# Side-chain changes at a nanobody interface with the cell division protein ZapA

The target was ZapA from Lewinellaceae, possibly a single domain of it: MASPNQDLQSIIVMIAGRPYPLRVKAREEKNVREMADEINERFNDYQVKFSDRDKMDCLVMTLLTYADELRNVRANGDNSQNGELSKRLQTLHELVEGML

The starting binder was a 120-residue nanobody (VHH): QVKLQQSGGGLVQPGGSLRLSCAASESILSIDSAGWYRQAPGNQRELVATIFDDGRTWYADSVKGRFTISRDNAKNTVYLQMNNLEPGDTAVYYCNLRRQVSLFGAYQYWGQGTQVTVSS

This is the structural model for those sequences.
């Protein structure tokens, strides 16, 4: 079996207890694993805080947290507003709670 | 457009063996990884085995040492050899091929599913 790119690494990342196969460039592997670790940390925090929610609900909460953060970064260019970012993440978290 | 045809399932006693096959309608040389998933009623679909285009494999802990994934590029076919089957292995098994197009994006192709039933 031939690889089209000799830099590629075959890895499995675990996200919320589920394995995901990826081909990643060697220089990207550390960042991909760090991203997975961060996602899992936030997901686990939601599971602890909201122990009556299933995994899917906690994944949705995690996703919406990142989506809101991304919207704010794009809209505001907002490296100067770290405190505001934290407040907006909490607001989204509470909104998602009301919907679930 | 890739179509996957599965075969090889069935009813088997505990301790028995089965070999699942997944034949692709097109060359699998461009596929970055192939895998087998399984889903029992009321459960989420879970990945049990993966083989990458570089030959590296991965197995879920629940099947490690009992299942072996392989691919035959000349026949465009992926296989799952399942040994020492247990009742907990009862599920519909789906083959999956992934062609990665970006860091996290992939075209995925799924087989139709094959029932495996392990009962005494």
């Amino acid at each position: 079996m031939a690889s089209p790119n000799q830099d590629l690494q075959s890895i499995i990342v675990m996200i919320a207890g589920r394995p995901y196969p990826l081909r990643v460039k060697a220089r990207e592997e550390k960042n991909v694993r760090e991203m997975a670790d961060e996602i899992n940390e936030r997901f686990n925090d939601y599971q602890v805080k909201f122990s009556d929610r299933d995994k899917m609900d906690c994944l949705v909460m995690t996703l919406l947290t990142y989506a809101d953060e991304l919207r704010n970064v794009r809209a505001n260019g907002d490296n100067s507003q770290n405190g505001e970012l934290s407040k907006r993440l909490q607001t989204l978290h509470e909104l998602v709670e009301g919907m679930l | 457009q890739v179509k996957l045809q599965q075969s090889g399932g069935g009813l088997v006693q505990p301790g028995g063996s089965l070999r699942l096959s997944c034949a692709a309608s097109e060359s699998i040389l461009s596929i970055d990884s192939a895998g087998w998933y399984r889903q029992a009623p009321g459960n989420q679909r879970e990945l049990v085995a993966t083989i990458f285009d570089d030959g590296r494999t991965w197995y879920a802990d629940s099947v490690k040492g009992r299942f072996t994934i392989s691919r035959d590029n000349a026949k465009n076919t992926v296989y799952l050899q399942m040994n020492n089957l247990e009742p907990g292995d009862t599920a519909v098994y789906y083959c999956n091929l992934r062609r990665q197009v970006s860091l996290f994006g992939a075209y995925q192709y799924w087989g139709q599913g094959t029932q495996v039933t392990v009962s005494s």

The site combined strand residues of the target (Ser10 to Ile12, Arg18, Pro19 and Pro21 to Arg23) with a neighbouring helical surface. The binder's CDR2 lay across the strands, while CDR3 reached towards Val32 and Met35 of ZapA. Residues are numbered sequentially along each chain, without an antibody numbering scheme.

All structures and effects described here were predicted by computer, and binding was never measured. Each step mutated the best design so far, called the baseline, and was compared with it.

## Step 1. S33T+L103I

The binder's Ser33, in CDR1, grazed the target's Pro21, and Leu103, in CDR3, rested against the target's Val24 and Val32. The double mutant came out far behind in the prediction and was dropped. It could not be placed reliably on ZapA. Both new residues branch close to the backbone, which may have strained the loops, but their effects could not be separated.

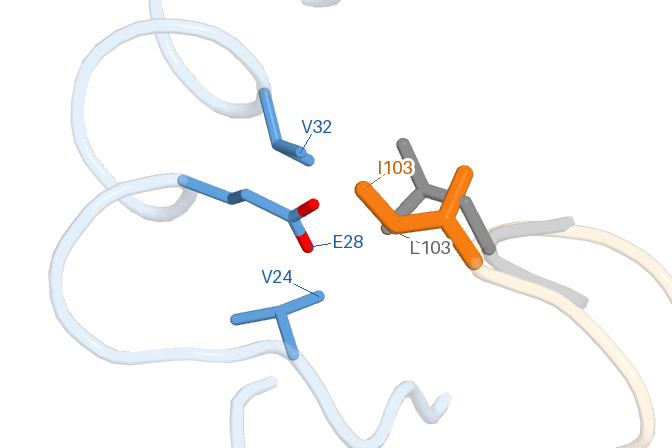
L103I laid onto the baseline pose near Val24, Glu28 and Val32, with the old side chain gray, the new one orange and target residues blue. Only one of the repeated predictions is pictured each time, with dashes for its possible hydrogen bonds; the description keeps to bonds found in a majority of the models.

## Step 2. D32E+R98Y

Asp32 of CDR1 lightly touched the target's Arg23, as Arg98 of CDR3 did Pro21 and Leu22. Together the mutations were predicted to diminish binding sharply, and the baseline stood. No dependable pose emerged, and such faint original contacts did little to explain the loss.

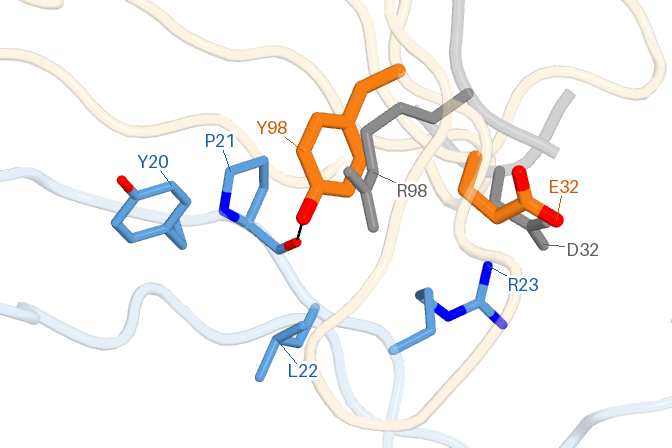
D32E and R98Y with the target's Tyr20, Pro21, Leu22 and Arg23.

## Step 3. L103K

Leu103, which lay against the target's Val24 and Val32, was replaced by lysine. The modelled interaction got stronger, and this design became the baseline. Lys103 formed a salt bridge with the target's Glu28, and framework Leu47 gained contact with Pro21. The long, positively charged side chain probably suited this spot because it could reach an acid that leucine had left unpaired.

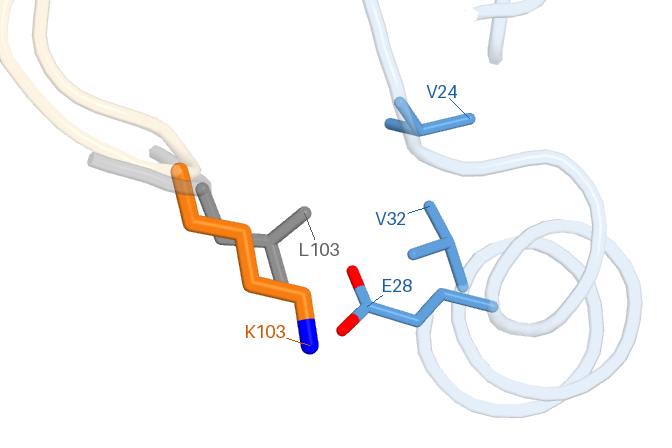
L103K beside the target's Val24, Glu28 and Val32.

## Step 4. Q100Y

Gln100 of CDR3 sat against the target's Leu22 and Arg23 and hydrogen-bonded to the Arg23 backbone. Tyrosine here was expected to reduce affinity greatly and was not kept. The model found no convincing complex, perhaps because a rigid ring could not reproduce the bond that the slender glutamine made to the strand.

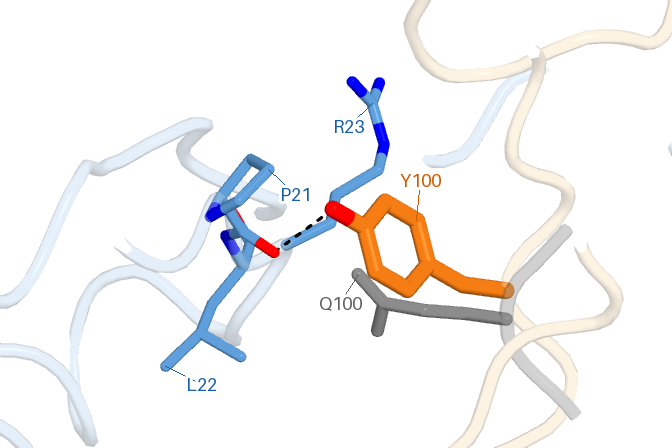
Q100Y near the target's Pro21, Leu22 and Arg23.

## Step 5. R56Y

In CDR2, Arg56 leaned on the target's Ser10 and hydrogen-bonded to its backbone. The tyrosine variant came out ahead in the prediction and was carried forward. Tyr56 kept the contact without the hydrogen bond, and the binder's Asp54 gained a salt bridge to the target's Arg23. Removing a nearby positive charge may have freed Asp54 for this pairing while the ring covered Ser10.

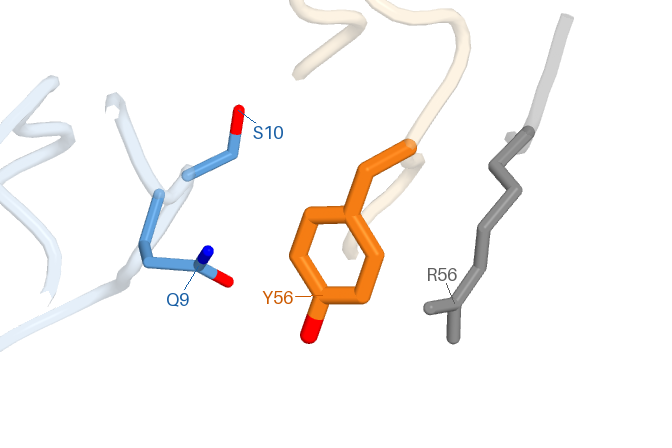
R56Y with the target's Gln9 and Ser10.

## Step 6. W58I

Trp58 of CDR2 spanned the target's Ile12 and Pro19. With isoleucine the modelled interaction got weaker, so tryptophan stayed. Ile58 reached only Ile12, and the binder also lost the contacts of Asp32 with Arg23 and of Leu47 with Pro21. Hydrophobicity alone was apparently insufficient, since covering both target residues seemed to need the broad indole ring.

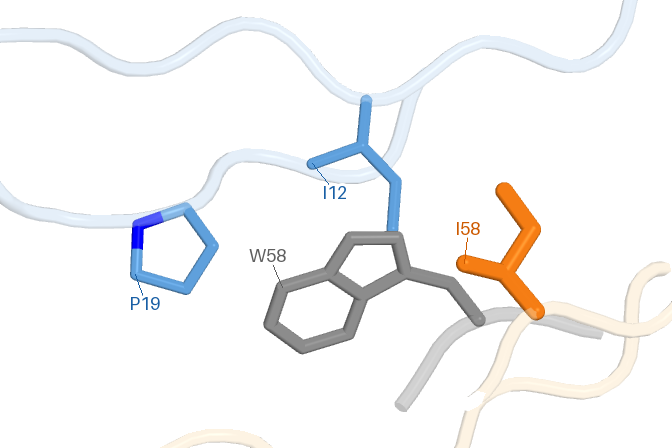
W58I facing the target's Ile12 and Pro19.

## Step 7. Y56H+R98D

The binder's Tyr56 rested on the target's Ser10, while Arg98 lay against Pro21 and hydrogen-bonded to its backbone. This pair fell far behind in the prediction and was discarded. His56 and Asp98 only brushed their partners, and the binder's Asp32 lost contact with Arg23. Aspartate is short and cannot donate the hydrogen bond that arginine made, although the smaller ring at position 56 may have shared responsibility.

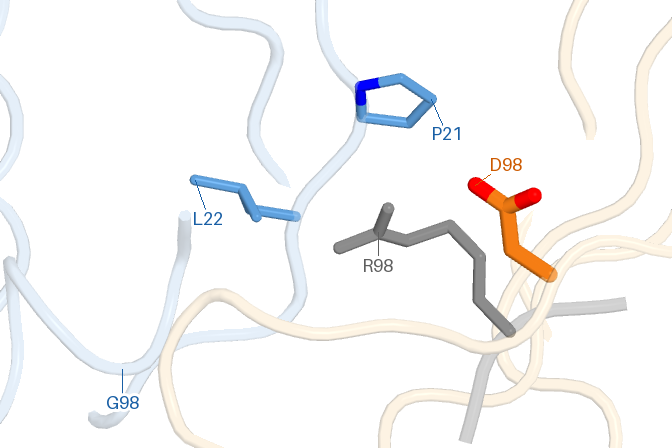
R98D with the target's Pro21, Leu22 and Gly98.

## Step 8. T50R

Thr50 of CDR2 sat against the target's Pro21. Arginine in its place was predicted to diminish binding severely, leaving the baseline unchanged. No reliable pose was obtained. A long, charged side chain probably could not fit where the compact threonine had met the proline ring.

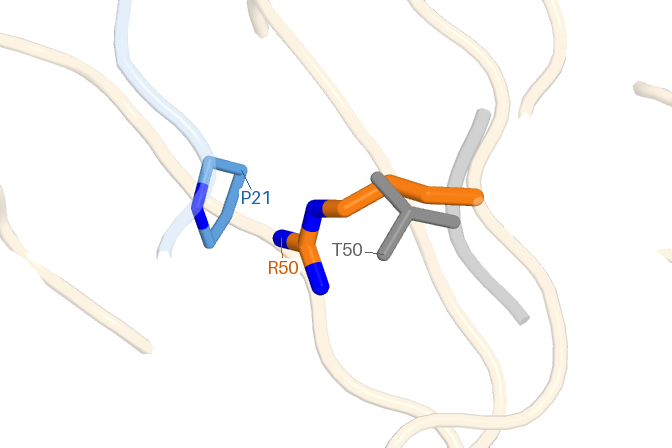
T50R next to the target's Pro21.

## Step 9. Y107D

Tyr107 of CDR3 had no persistent contact with ZapA. Exchanging it for aspartate left predicted binding essentially unchanged, and the mutation was not adopted. Asp107 also stayed clear of the target, which likely explained why so different a side chain was tolerated.

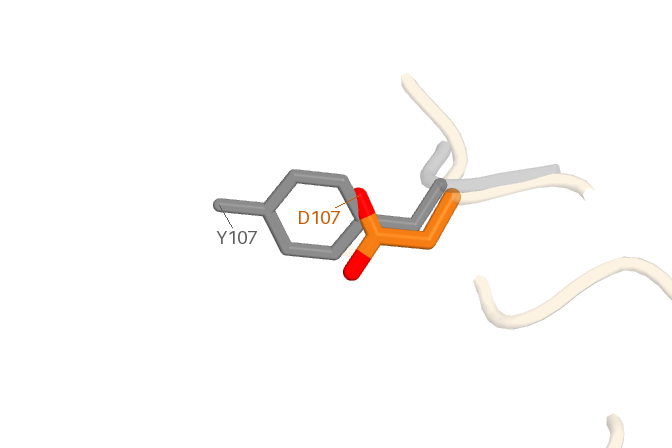
Y107D, with no target residue close enough to be drawn.

## Step 10. S33G+D53T

The binder's Ser33 skimmed the target's Pro21, and Asp53 of CDR2 formed a salt bridge with Arg23. The combination was expected to enhance affinity and became the new baseline. Gly33 made no steady contact, Thr53 lay against Arg23, and the binder's Asp32 now formed a salt bridge to that arginine. Arg98 lost its hydrogen bond to the Pro21 backbone. Greater flexibility in CDR1 or less crowding of acids around Arg23 may have helped, but neither mutation was tested alone.

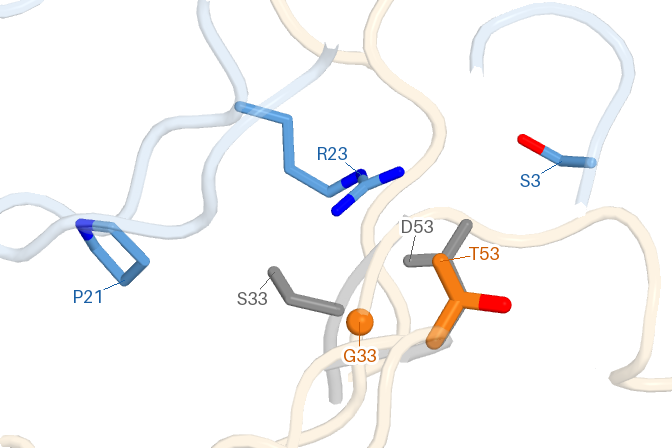
S33G and D53T with the target's Ser3, Pro21 and Arg23.

## Step 11. Y56F

Tyr56, lying on the target's Ser10, was stripped of its hydroxyl group. The variant came out about level in the prediction, and tyrosine was retained. Phe56 made the same contact, suggesting that the ring mattered here and the hydroxyl added little.

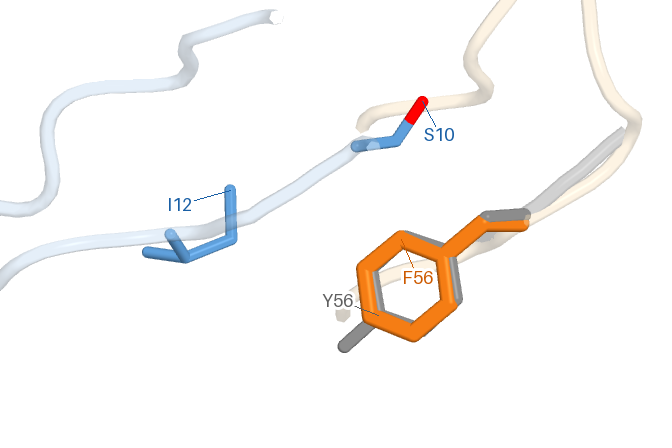
Y56F near the target's Ser10 and Ile12.

## Step 12. F52A+K103R

Phe52 of CDR2 nestled among the target's Ser10, Ile12, Pro21 and Arg23, while Lys103 paired with Glu28. The modelled interaction became far weaker, and both mutations were set aside. Ala52 made only marginal contact with Ser10, and Arg103 grazed Leu22 and Glu28 without a salt bridge. The binder's Tyr56 gained contact with Ile12. Removing the central ring plausibly left a cavity, though the lost charge pair could also have contributed.

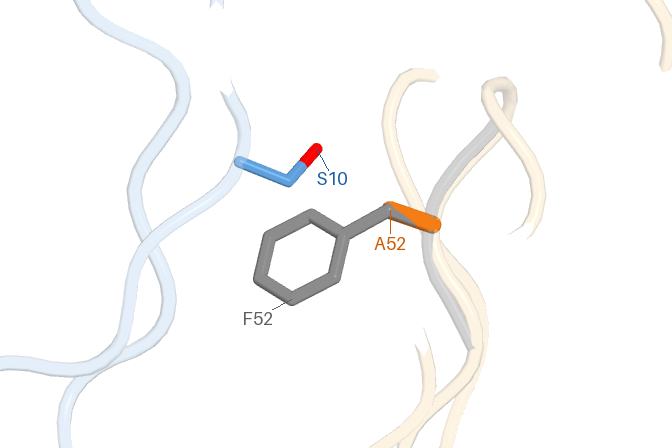
F52A near the target's Ser10, with the earlier binder laid onto the new pose.

## Step 13. D54S

Asp54 of CDR2 held two target residues, Ser10 by a hydrogen bond and Arg23 by a salt bridge. A large loss of affinity was predicted for serine, so aspartate remained. The variant had no trustworthy pose. Serine can form hydrogen bonds, but it presumably lacked the charge and reach to serve both partners.

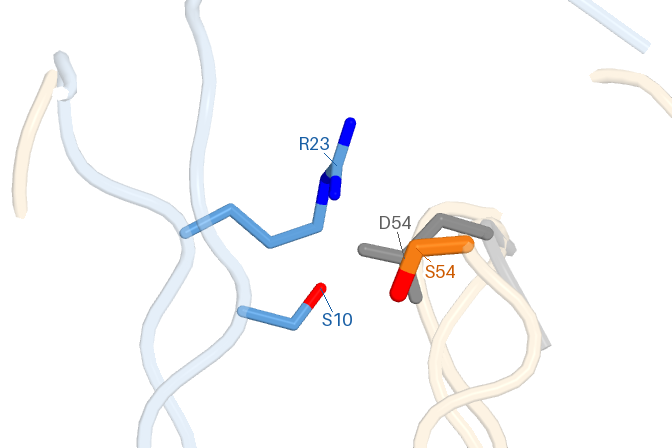
D54S laid onto the baseline pose beside the target's Ser10 and Arg23.

## Step 14. T53E+R98V

The binder's Thr53 lay against the target's Arg23, and Arg98 against Pro21. These mutations put the design far behind in the prediction, and it was abandoned. No pose could be assigned with confidence. Glutamate may have crowded the acids already around Arg23, or valine may have been too short to reach Pro21.

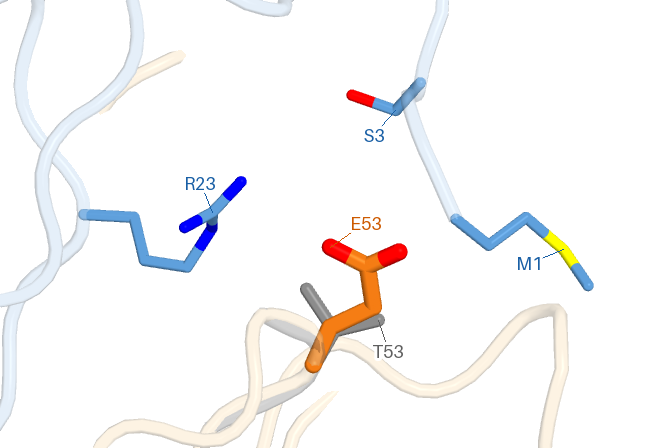
T53E laid onto the baseline pose with the target's Met1, Ser3 and Arg23.

## Step 15. D54Y

Asp54, the binder's link between the target's Ser10 and Arg23, was changed to tyrosine. Predicted binding diminished steeply, and the baseline was kept. The complex was again too uncertain to interpret. Because the small serine had also fared poorly, the missing carboxylate was a likelier common cause than bulk.

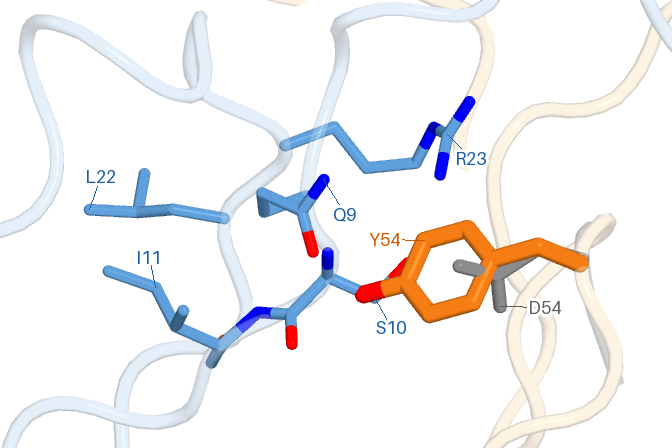
D54Y laid onto the baseline pose among the target's Gln9, Ser10, Ile11, Leu22 and Arg23.

## Step 16. F52N

Phe52, in contact with the target's Ser10, Ile12, Pro21 and Arg23, was replaced by asparagine. This was expected to reduce affinity drastically and was not taken further. The model gave no credible pose. A small polar amide probably could not fill the largely nonpolar space between Ile12 and Pro21, and here no second mutation clouded the result.

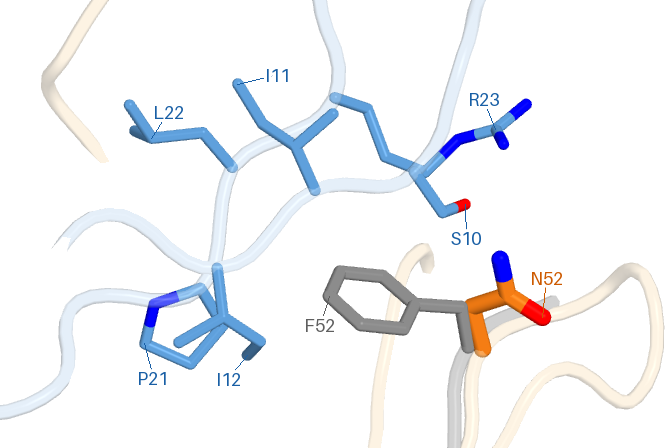
F52N laid onto the baseline pose among the target's Ser10, Ile11, Ile12, Pro21, Leu22 and Arg23.

## Step 17. D54W+R98L

The binder's Asp54 bonded to the target's Ser10 and Arg23, while Arg98 rested on Pro21. With two hydrophobic replacements the modelled interaction got much weaker, and the baseline held. No reliable placement was found. Loss of the carboxylate could have sufficed, as in steps 13 and 15, leaving the effect of Leu98 unknown.

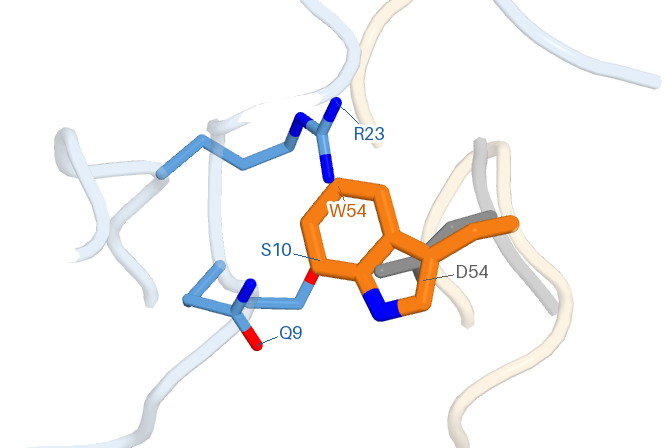
D54W laid onto the baseline pose near the target's Gln9, Ser10 and Arg23.

## The final design and the preferences of the site

The best design was the baseline from step 10, carrying S33G+D53T+R56Y+L103K: QVKLQQSGGGLVQPGGSLRLSCAASESILSIDGAGWYRQAPGNQRELVATIFTDGYTWYADSVKGRFTISRDNAKNTVYLQMNNLEPGDTAVYYCNLRRQVSKFGAYQYWGQGTQVTVSS

It came out far ahead of the starting nanobody in the prediction, although its interface was modelled with only moderate confidence.

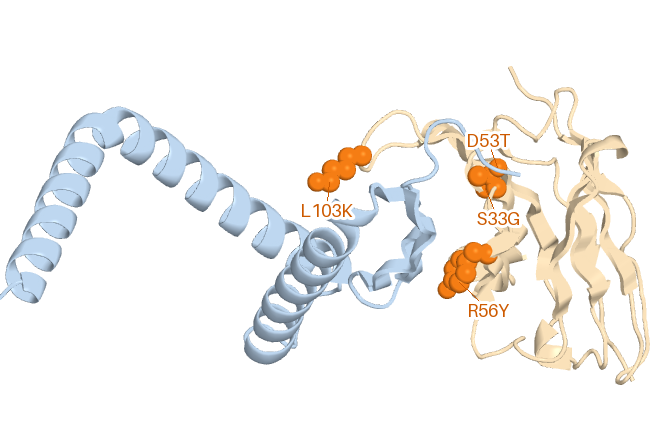
The final complex, with ZapA pale blue, the nanobody pale orange and the side chains that differ from the start as orange spheres.

The predictions favored an aromatic cover over the target's strands: Phe52 between Ile12 and Pro21, Trp58 across Ile12 and Pro19, and tyrosine or phenylalanine at binder position 56 against Ser10. Around this they favored well-placed polar groups. Asp54 and Asp32 of the binder paired with the target's Arg23, Gln100 bonded to its backbone, and Lys103 met Glu28. Glycine at binder position 33 and threonine at 53 were favored as a pair. The binder's Phe104 (on Leu22, Val32 and Met35) and Leu47 (on Pro19 and Pro21) added nonpolar contacts but were never varied.

The predictions argued against smaller side chains at binder positions 52 and 58, neutral replacements for Asp54, arginine at 50 and tyrosine at 100. They supported keeping Arg98 more tentatively, since every replacement fared poorly but came with a second mutation. Position 107, away from the target, tolerated a very different side chain.